Biochemist: The site on this hydrogenase maturation protease from Ignicoccus mixes aromatic and aliphatic side chains with charged ones. How does a small helical binder cover the greasy parts without stranding a charge away from water? Here are the two chains.

Target: MKVLAFIASSLHEQSYALLNLFEVELKDKLEEMGVKVVDASADAPTVVDLIKEANPEEIVLVGVSLSRKEPGVYVYKPKPKEVRDYYELATLARATLTGYLDISALIDGIQVFAPELLEKMIVVECVPPCKDLKEKVLEVLKAS

Starting binder, a 70-residue minibinder: PTMFERLAPTLRQAREREIILFLLDAADEAAYILAAGGPGNPEAEREADRVVERAIVEGNEMIRRARERQ

Co-folded model of the target and the binder:
Amino acid sequence: MKVLAFIASSLHEQSYALLNLFEVELKDKLEEMGVKVVDASADAPTVVDLIKEANPEEIVLVGVSLSRKEPGVYVYKPKPKEVRDYYELATLARATLTGYLDISALIDGIQVFAPELLEKMIVVECVPPCKDLKEKVLEVLKAS
Amino acid sequence: PTMFERLAPTLRQAREREIILFLLDAADEAAYILAAGGPGNPEAEREADRVVERAIVEGNEMIRRARERQ
């Protein structure tokens, strides 16, 4: 089984649009592909539990980034950050306890709460404008 | 194991916000003790270790009680 997890935010128009994209526009297509859709717009422990309930073989995490990278859609496997002391652990984990997460904070939280999920994960990150995001996501889901 | 590896199993089992914050506060306290004692200070290491071990014991008990209510 494959999981598509997305992060939507009302604070960014293109991020908020992911709700409609994955839960309305693509709903039937994703169901035909056997893909479970997870709304990852929650704290990391909640997101981890939702993903684990599906017992996925592969996870595609989709979100809009507020990063300083050049605009575009980026596909990558997440790399765990090195955590060397308790301060780094606490800092990493606290960022993920809000009801709203950006994609970087969620990846950090998953590292803390269920690092084994990162091994099954492909990230599709959009730095706006997100023109190619739909096609990239479908391409990643089909290739896996 | 690293101090992260010692606390992480308990932290990963916590679901209640209050339990998670308790464990993270303990991590902050341990980090403060180590910083205040300076690099390689064995007394600071023992004290930080004791803080973490108590947090693990108390955190696991809090988790157990929370699960019994479900």
């Amino acid at each position: 089984m494959k999981v598509l997890a997305f992060i939507a935010s009302s604070l960014h128009e293109q991020s908020y649009a992911l709700l409609n994209l994955f839960e309305v526009e693509l709903k039937d297509k994703l169901e035909e592909m056997g893909v479970k859709v997870v709304d990852a717009s929650a704290d990391a422990p909640t997101v981890v539990d939702l993903i684990k309930e599906a017992n996925p073989e592969e996870i595609v995490l989709v979100g809009v980034s507020l990063s300083r990278k050049e605009p575009g859609v980026y596909v990558y496997k997440p790399k765990p950050k090195e955590v060397r002391d308790y301060y780094e652990l606490a800092t990493l984990a606290r960022a993920t306890l809000t009801g709203y997460l950006d994609i970087s904070a969620l990846i950090d939280g998953i590292q803390v709460f269920a690092p084994e999920l990162l091994e099954k994960m492909i990230v599709v990150e959009c730095v706006p404008p997100c023109k190619d995001l739909k096609e990239k996501v479908l391409e990643v889901l089909k290739a896996s | 194991p690293t101090m992260f590896e010692r606390l992480a199993p308990t932290l990963r089992q916590a679901r209640e916000r209050e339990i998670i914050l308790f464990l993270l506060d303990a991590a902050d306290e341990a980090a403060y003790i180590l910083a205040a004692g300076g690099p390689g200070n064995p007394e600071a290491e023992r004290e930080a270790d004791r803080v973490v071990e108590r947090a693990i014991v108390e955190g696991n008990e809090m988790i157990r009680r929370a699960r019994e209510r479900q």

Structural biologist: Nothing here is measured: the structures and all effects on binding are computed. Every mutation is in the binder, and each mutant is built on the running best and compared with it.

Biochemist: Take arginine 15 to lysine with aspartate 28 to leucine. Arg15 forms a salt bridge with target Asp49, and Asp28 with target Arg94. Does the pair weaken or strengthen binding?

Structural biologist: It weakens predicted binding, and no reliable pose emerges. Leucine cannot pair with a charge and lysine has less reach than arginine, so either could be responsible.

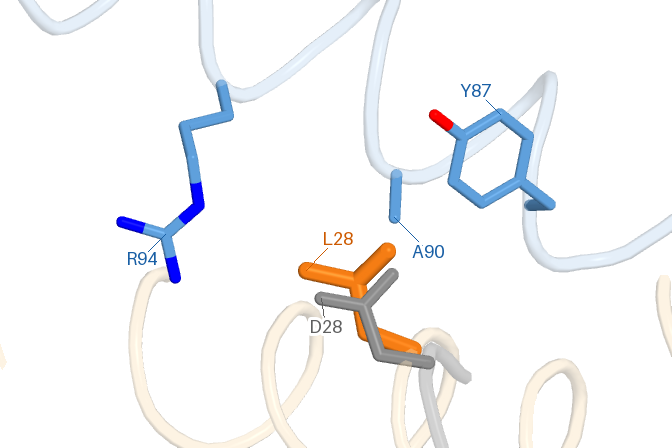
Aspartate 28 to leucine near target Tyr87, Ala90 and Arg94, with the old side chain gray, the new one orange and target residues blue. Here and below, any dashes link polar atoms that lie close in one sampled model; a bond that most other predictions lack is treated as absent in the text.

Biochemist: Leucine 11 to tryptophan, where the first helix rests against target Val112 and Phe113: good idea or bad?

Structural biologist: Bad, as predicted binding drops. The binder's placement becomes uncertain, perhaps because the indole is too bulky for that spot.

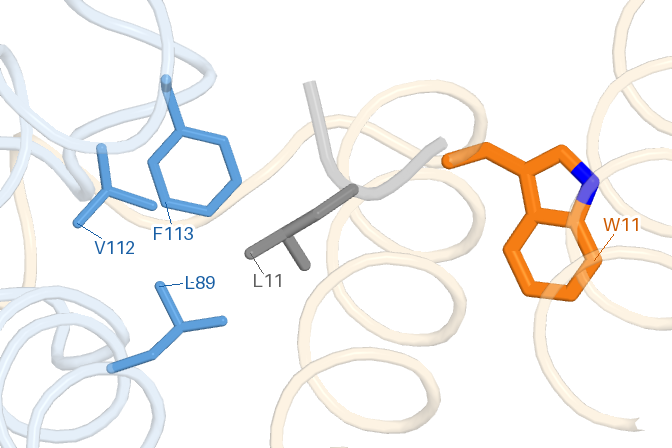
Leucine 11 to tryptophan, overlaid on the earlier pose, near target Leu89, Val112 and Phe113.

Biochemist: Next, leucine 7 to tryptophan and arginine 12 to asparagine. Leu7 touches target Tyr86 and Leu89. Arg12 hydrogen-bonds to the backbone of target Val112 and lies against Phe113 and Pro115. Does this mutant enhance binding?

Structural biologist: No, it reduces predicted binding and leaves no dependable pose. Asparagine may fall short of that backbone, or tryptophan may crowd its neighbours.

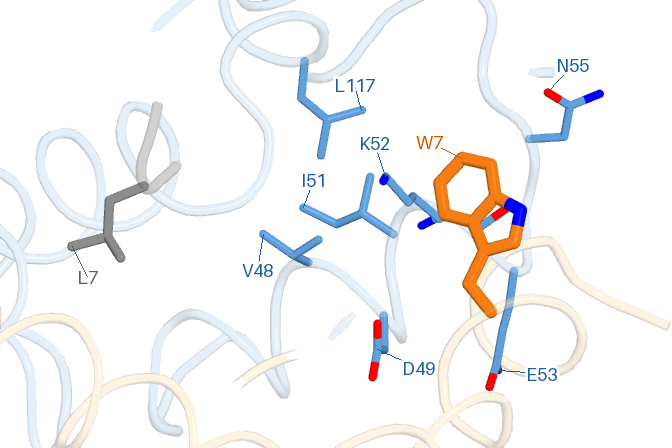
Leucine 7 to tryptophan, overlaid on the earlier pose, with target residues including Val48, Asp49 and Lys52.

Biochemist: In which direction do arginine 12 to lysine and alanine 30 to proline push binding? Arg12 has those same partners, and Ala30 touches target Tyr86.

Structural biologist: Downward in the prediction, with the pose unresolved. Lysine keeps the charge but lacks the flat guanidinium, while proline could disrupt the second helix.

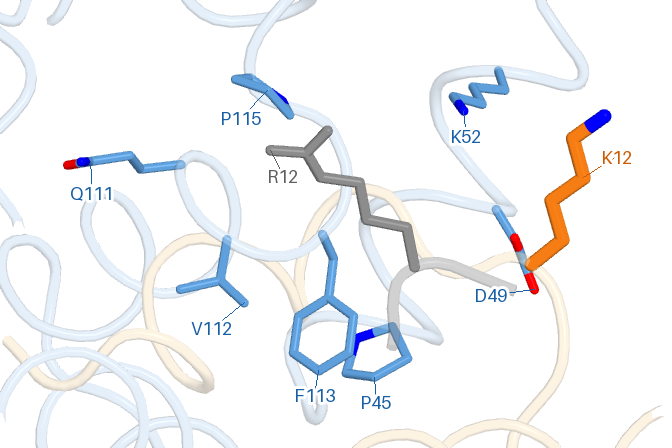
Arginine 12 to lysine, overlaid on the earlier pose, near target Val112, Phe113 and Pro115.

Biochemist: Now leucine 7 to methionine, leucine 24 to tyrosine and alanine 27 to leucine. Leu7 and Ala27 both meet target Tyr86, and Leu24 covers target Ala90, Ala93 and Arg94. Does this bind more tightly than the running best?

Structural biologist: No, less tightly by prediction, and its position is unsettled. The larger residues at 24 and 27 may hold the helices apart. The starting design remains the running best.

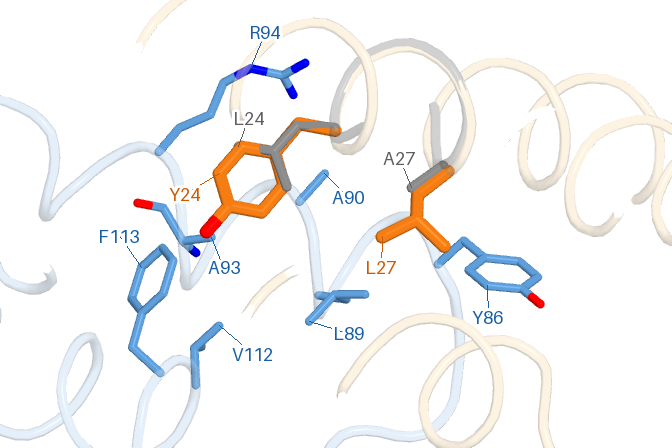
Leucine 24 to tyrosine and alanine 27 to leucine, overlaid on the earlier pose, near target Tyr86, Ala90, Ala93 and Arg94.

Biochemist: Consider alanine 8 to valine, arginine 17 to tyrosine and glutamate 58 to arginine. Only Arg17 has a steady partner, lying against target Leu97 and hydrogen-bonding to its backbone. Weaker or stronger?

Structural biologist: Much stronger, the model predicts, so all three carry forward. Val8 reaches target Leu89, which binder Leu7 lets go. Tyr17 keeps the Leu97 contact and hydrogen-bonds to target Asp43, while Arg58 has no steady partner. Binder Arg15 and Leu34 also gain contact with target Pro45 and Tyr86, respectively. Broader packing may explain the gain, but no single mutation can be credited.

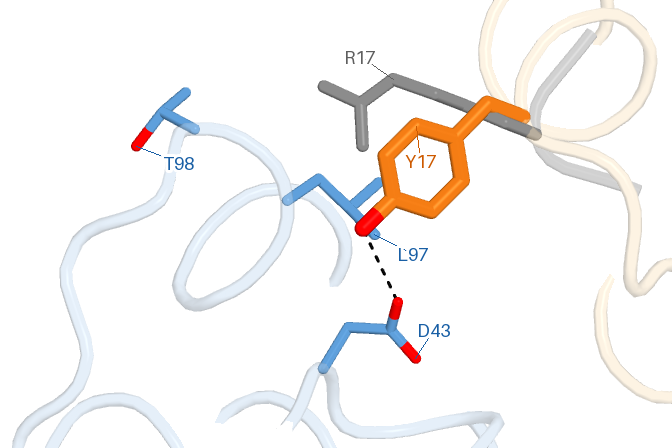
Arginine 17 to tyrosine near target Asp43, Leu97 and Thr98.

Biochemist: Phenylalanine 4 to alanine with arginine 12 to phenylalanine: good idea or bad? Phe4 lies along target Val83 to Tyr86, and Arg12 still holds the Val112 backbone.

Structural biologist: Bad; predicted binding drops steeply, without a credible pose. Removing both a broad ring and a hydrogen-bond donor probably loosens the first helix at each end.

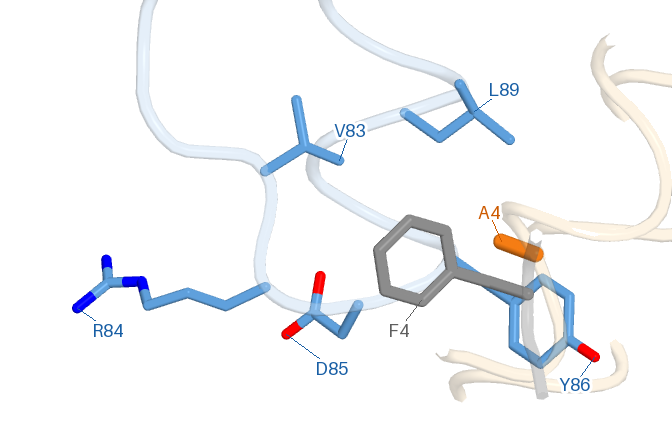
Phenylalanine 4 to alanine, overlaid on the earlier pose, near target Val83 to Tyr86 and Leu89.

Biochemist: Arg6 has no steady contact with the target. Does arginine 6 to glutamine enhance binding?

Structural biologist: Yes, it enhances predicted binding and joins the running best. Gln6 makes no steady contact either, so the interface doesn't explain why.

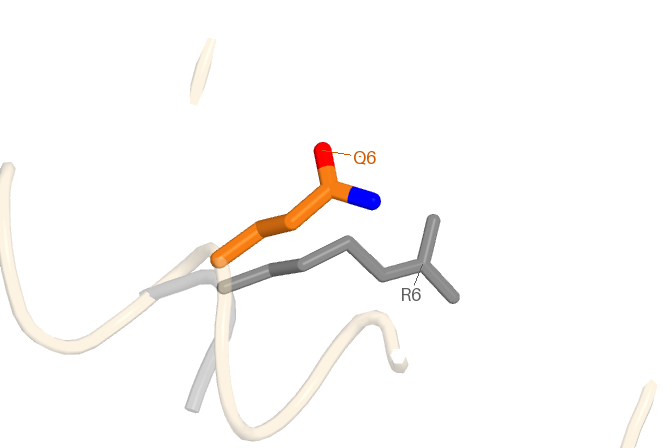
Arginine 6 to glutamine, with no target residue near enough to draw.

Biochemist: Which way do isoleucine 20 to phenylalanine and aspartate 25 to alanine push it? Ile20 touches target Phe113, and Asp25 pairs with target Arg94.

Structural biologist: Sharply downward, as modelled. Phe20 touches target Ala93, Thr96 and Phe113, but the salt bridge from position 25 is gone. Binder Leu11, Arg15 and Ala27 lose packing, although Leu7 regains some. The ring may displace its neighbours, or the missing charge may be the larger cost.

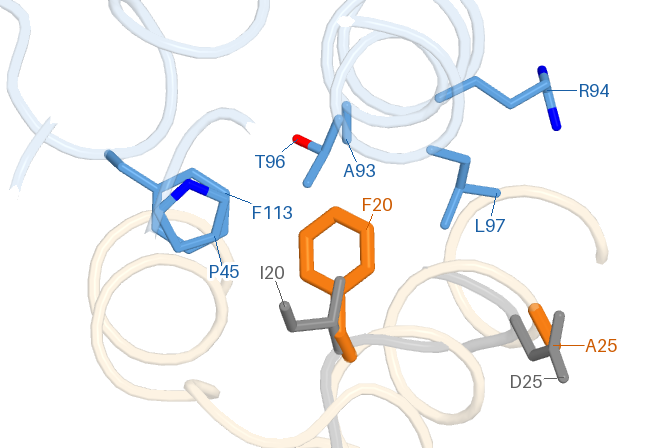
Isoleucine 20 to phenylalanine and aspartate 25 to alanine near target Ala93, Arg94, Thr96 and Phe113.

Biochemist: Glutamate 16 to proline and alanine 35 to asparagine both change residues without steady target contacts. Does that mutant bind more tightly?

Structural biologist: Yes, more tightly in the prediction, and both are kept. Neither gains a partner, but binder Ile20 now reaches target Pro45 and Leu97, while Arg15 packs less against Asp49. Proline might stiffen the loop before the second helix, though its effect isn't isolated.

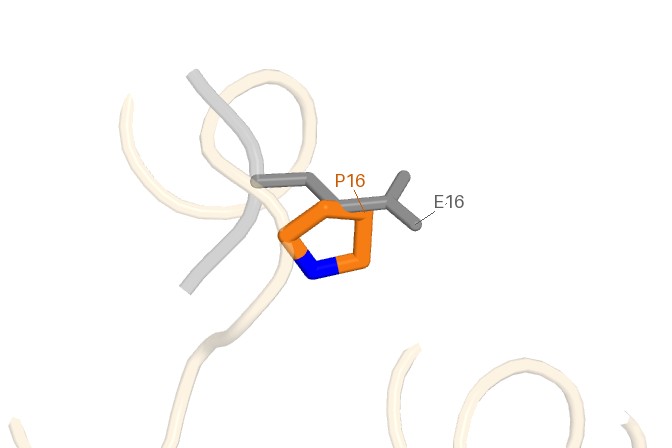
Glutamate 16 to proline, with no target residue within drawing range.

Biochemist: Then arginine 15 to histidine and leucine 21 to arginine. Arg15 rests on target Pro45 and pairs with Asp49; Leu21 only grazes target Arg94 and Leu97. Do they weaken or strengthen binding?

Structural biologist: They greatly weaken it, by prediction, and no trustworthy pose remains. Histidine is short and mostly neutral, a poor partner for aspartate, and Arg21 could repel target Arg94.

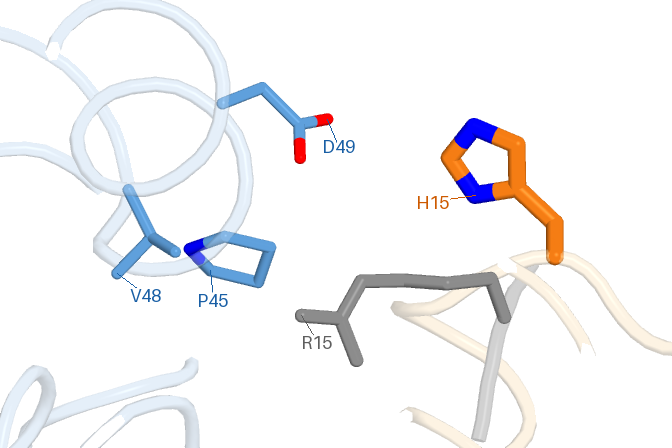
Arginine 15 to histidine near target Pro45, Val48 and Asp49.

Biochemist: Isoleucine 20 to methionine, at the contact with target Pro45, Leu97 and Phe113: good idea or bad?

Structural biologist: Bad, with a large predicted drop. Met20 holds no steady contact, binder Phe4 leaves target Val83, and the backbone of binder Leu24 loses its hydrogen bond to target Arg94. Both residues are hydrophobic, so isoleucine's compact, branched shape seems to matter.

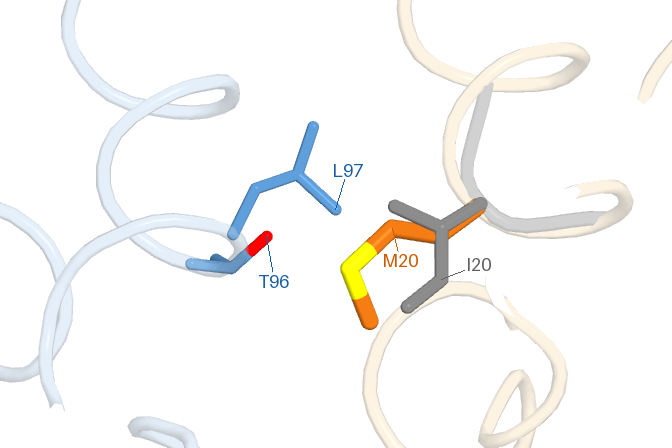
Isoleucine 20 to methionine, with the old binder overlaid on the new pose, near target Thr96 and Leu97.

Biochemist: Do phenylalanine 4 to tyrosine and arginine 12 to glutamate enhance binding? Phe4 now spans target Val83 to Tyr86 plus Leu89, with a backbone hydrogen bond to Tyr86. Arg12 still meets target Val112, Phe113 and Pro115.

Structural biologist: No, they severely reduce predicted binding, and the pose is in doubt. Glutamate cannot donate a hydrogen bond to a backbone carbonyl, though the tyrosine may contribute too.

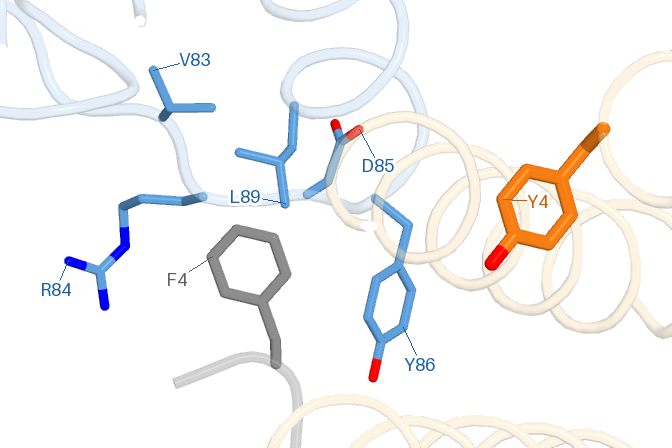
Phenylalanine 4 to tyrosine, overlaid on the earlier pose, near target Val83 to Tyr86 and Leu89.

Biochemist: In which direction do threonine 10 to valine and tyrosine 17 to arginine push binding? Thr10 has no steady partner, and Tyr17 now touches only target Leu97.

Structural biologist: Upward, the model says, making this the running best. Arg17 recovers its hydrogen bond to the Leu97 backbone, which may help, while Val10 stays out of steady contact. This also suggests that tyrosine wasn't essential to the earlier gain.

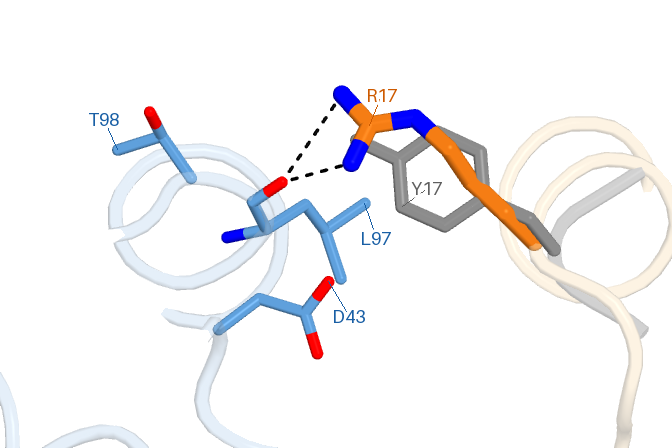
Tyrosine 17 to arginine near target Asp43, Leu97 and Thr98.

Biochemist: Take arginine 12 to isoleucine, alanine 27 to tyrosine and valine 52 to tyrosine. Arg12 holds the target's Val112 backbone, while Ala27 and Val52 sit against target Tyr86. Tighter than the running best?

Structural biologist: No, far less tight in the prediction, with no convincing placement. Isoleucine gives up the hydrogen bond, and the added rings may fill the space Tyr86 needs.

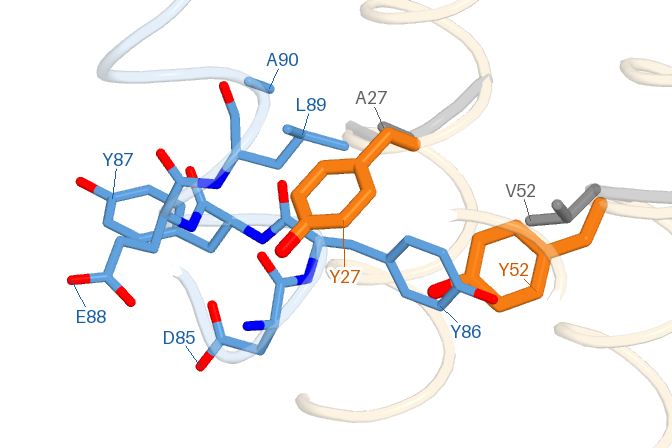
Alanine 27 to tyrosine and valine 52 to tyrosine, overlaid on the earlier pose, near target Asp85 to Ala90.

Biochemist: Does arginine 15 to glutamine, at the contact with target Pro45 and Asp49, weaken or strengthen binding?

Structural biologist: It weakens predicted binding drastically. Gln15 merely brushes Asp49, and binder Leu11 slips off target Phe113. This mutation stands alone, so it is good evidence that the position needs arginine's charge, reach or both.

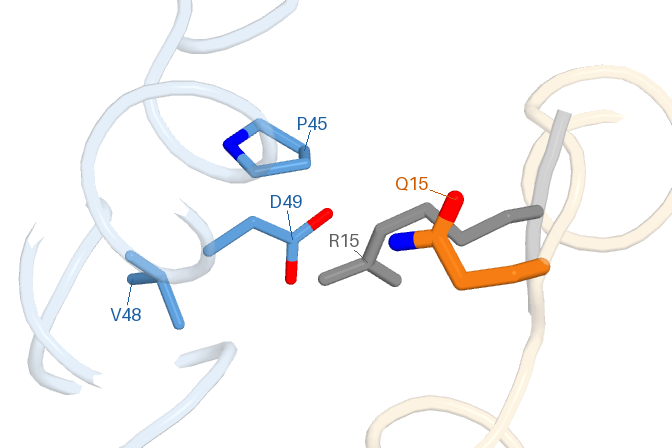
Arginine 15 to glutamine near target Pro45, Val48 and Asp49.

Biochemist: Phenylalanine 4 to leucine with arginine 17 to glutamate: good idea or bad? Phe4 covers the target from Val83 to Tyr86 and at Leu89, and Arg17 holds target Leu97.

Structural biologist: Neither, really. Predicted binding holds about steady, and the running best stays. Leu4 keeps target Asp85, Tyr86 and Leu89, while Glu17 sits near the like charge of target Asp43. Binder Ile20 and Leu21 lose target Leu97, but Val8, Arg15 and Leu24 gain contacts with target Leu89, Pro45 and Ala90, respectively. Those shifts may offset one another.

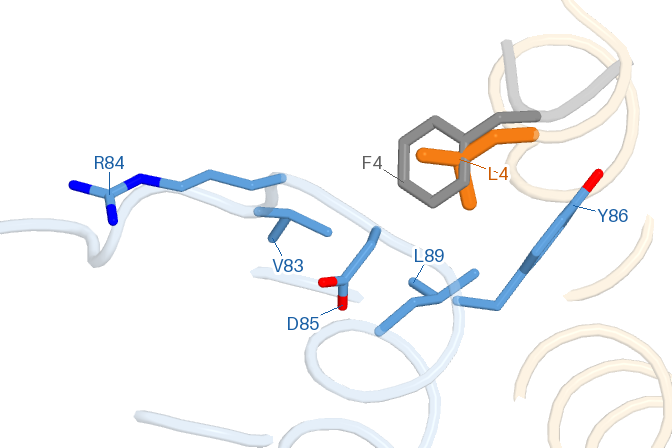
Phenylalanine 4 to leucine near target Val83 to Tyr86 and Leu89.

Biochemist: What about phenylalanine 4 to tyrosine, arginine 17 to aspartate and alanine 31 to isoleucine? Phe4 and Arg17 start with those same partners, and Ala31 touches target Tyr86 and Tyr87. Do they enhance binding?

Structural biologist: No, the predicted reduction is large. Tyr4 hydrogen-bonds to the target's Val83 backbone, Ile31 still touches both tyrosines, and Asp17 lies near target Asp43. Binder Leu11 loses target Phe113. Repulsion alone is a doubtful explanation, since the Glu17 mutant holds steady; added bulk at 4 or 31 may shift the binder.

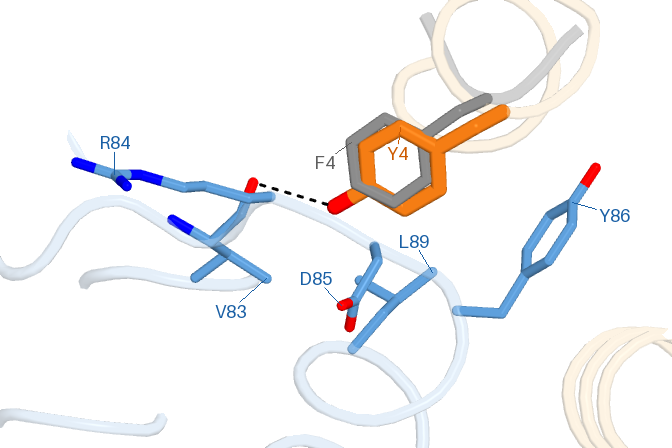
Phenylalanine 4 to tyrosine near target Val83 to Tyr86 and Leu89.

Biochemist: Which way do leucine 11 to methionine, isoleucine 20 to arginine and leucine 24 to glycine push binding? On the target, Leu11 touches Leu89 and Phe113; Ile20 touches Pro45, Leu97 and Phe113; and Leu24 touches Ala93 and Arg94.

Structural biologist: Far downward, by prediction. Arg20 gains a salt bridge with target Asp43 and a hydrogen bond to the Thr96 backbone. But neither it nor Met11, now against target Ala93, covers Phe113, and Gly24 hardly reaches the target. The polar gains apparently cannot repay the lost hydrophobic packing, and glycine may also loosen the helix.

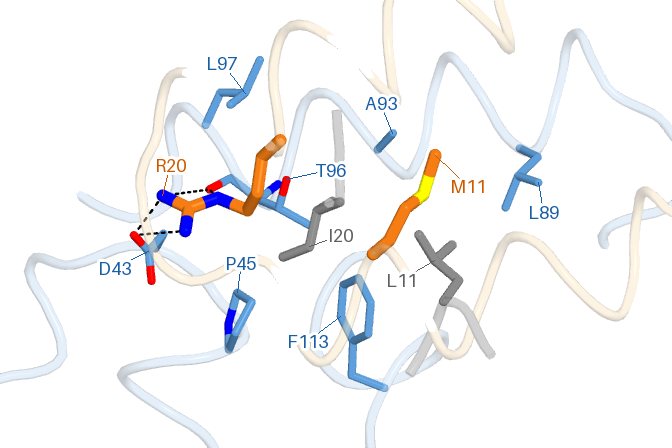
Isoleucine 20 to arginine and leucine 11 to methionine near target Asp43, Ala93, Thr96 and Phe113.

Biochemist: So which design is best overall?

Structural biologist: The one that adds Val10 and restores Arg17. It also carries Gln6, Val8, Pro16, Asn35 and Arg58. Its predicted binding is far better than the starting design's and its interface is confidently modelled, yet none of the changed residues steadily touches the target, so their benefit may be indirect.

Final binder: PTMFEQLVPVLRQARPREIILFLLDAADEAAYILNAGGPGNPEAEREADRVVERAIVRGNEMIRRARERQ

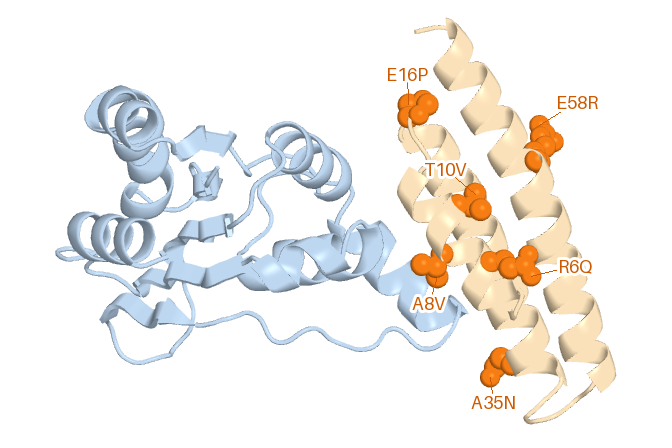
The final complex, with the target pale blue, the binder pale orange and side chains that differ from the start as orange spheres.

Biochemist: Then what does this target want from a binder?

Structural biologist: The predictions favor a close-fitting hydrophobic centre: binder Leu11 and branched Ile20 against target Phe113, and Leu24 over target Ala93 and Arg94. Target Tyr86 nestles among binder Phe4, Leu7, Leu34, Val52 and the small alanines at 27, 30 and 31. Leucine may also serve at position 4.

Around that centre, they favor binder Arg15 for target Asp49, and binder Asp25 and Asp28 for target Arg94. Binder Arg12 suits the target's Val112 backbone, and every mutant replacing it fares worse, though each carries other mutations. Position 17 appears more tolerant, with arginine a reasonable choice beside target Leu97.

They argue against large rings at 11 or 20, methionine at 20, and a shorter or neutral residue at 15. More tentatively, they discourage crowding target Tyr86 or trading hydrophobic packing for extra polar contacts.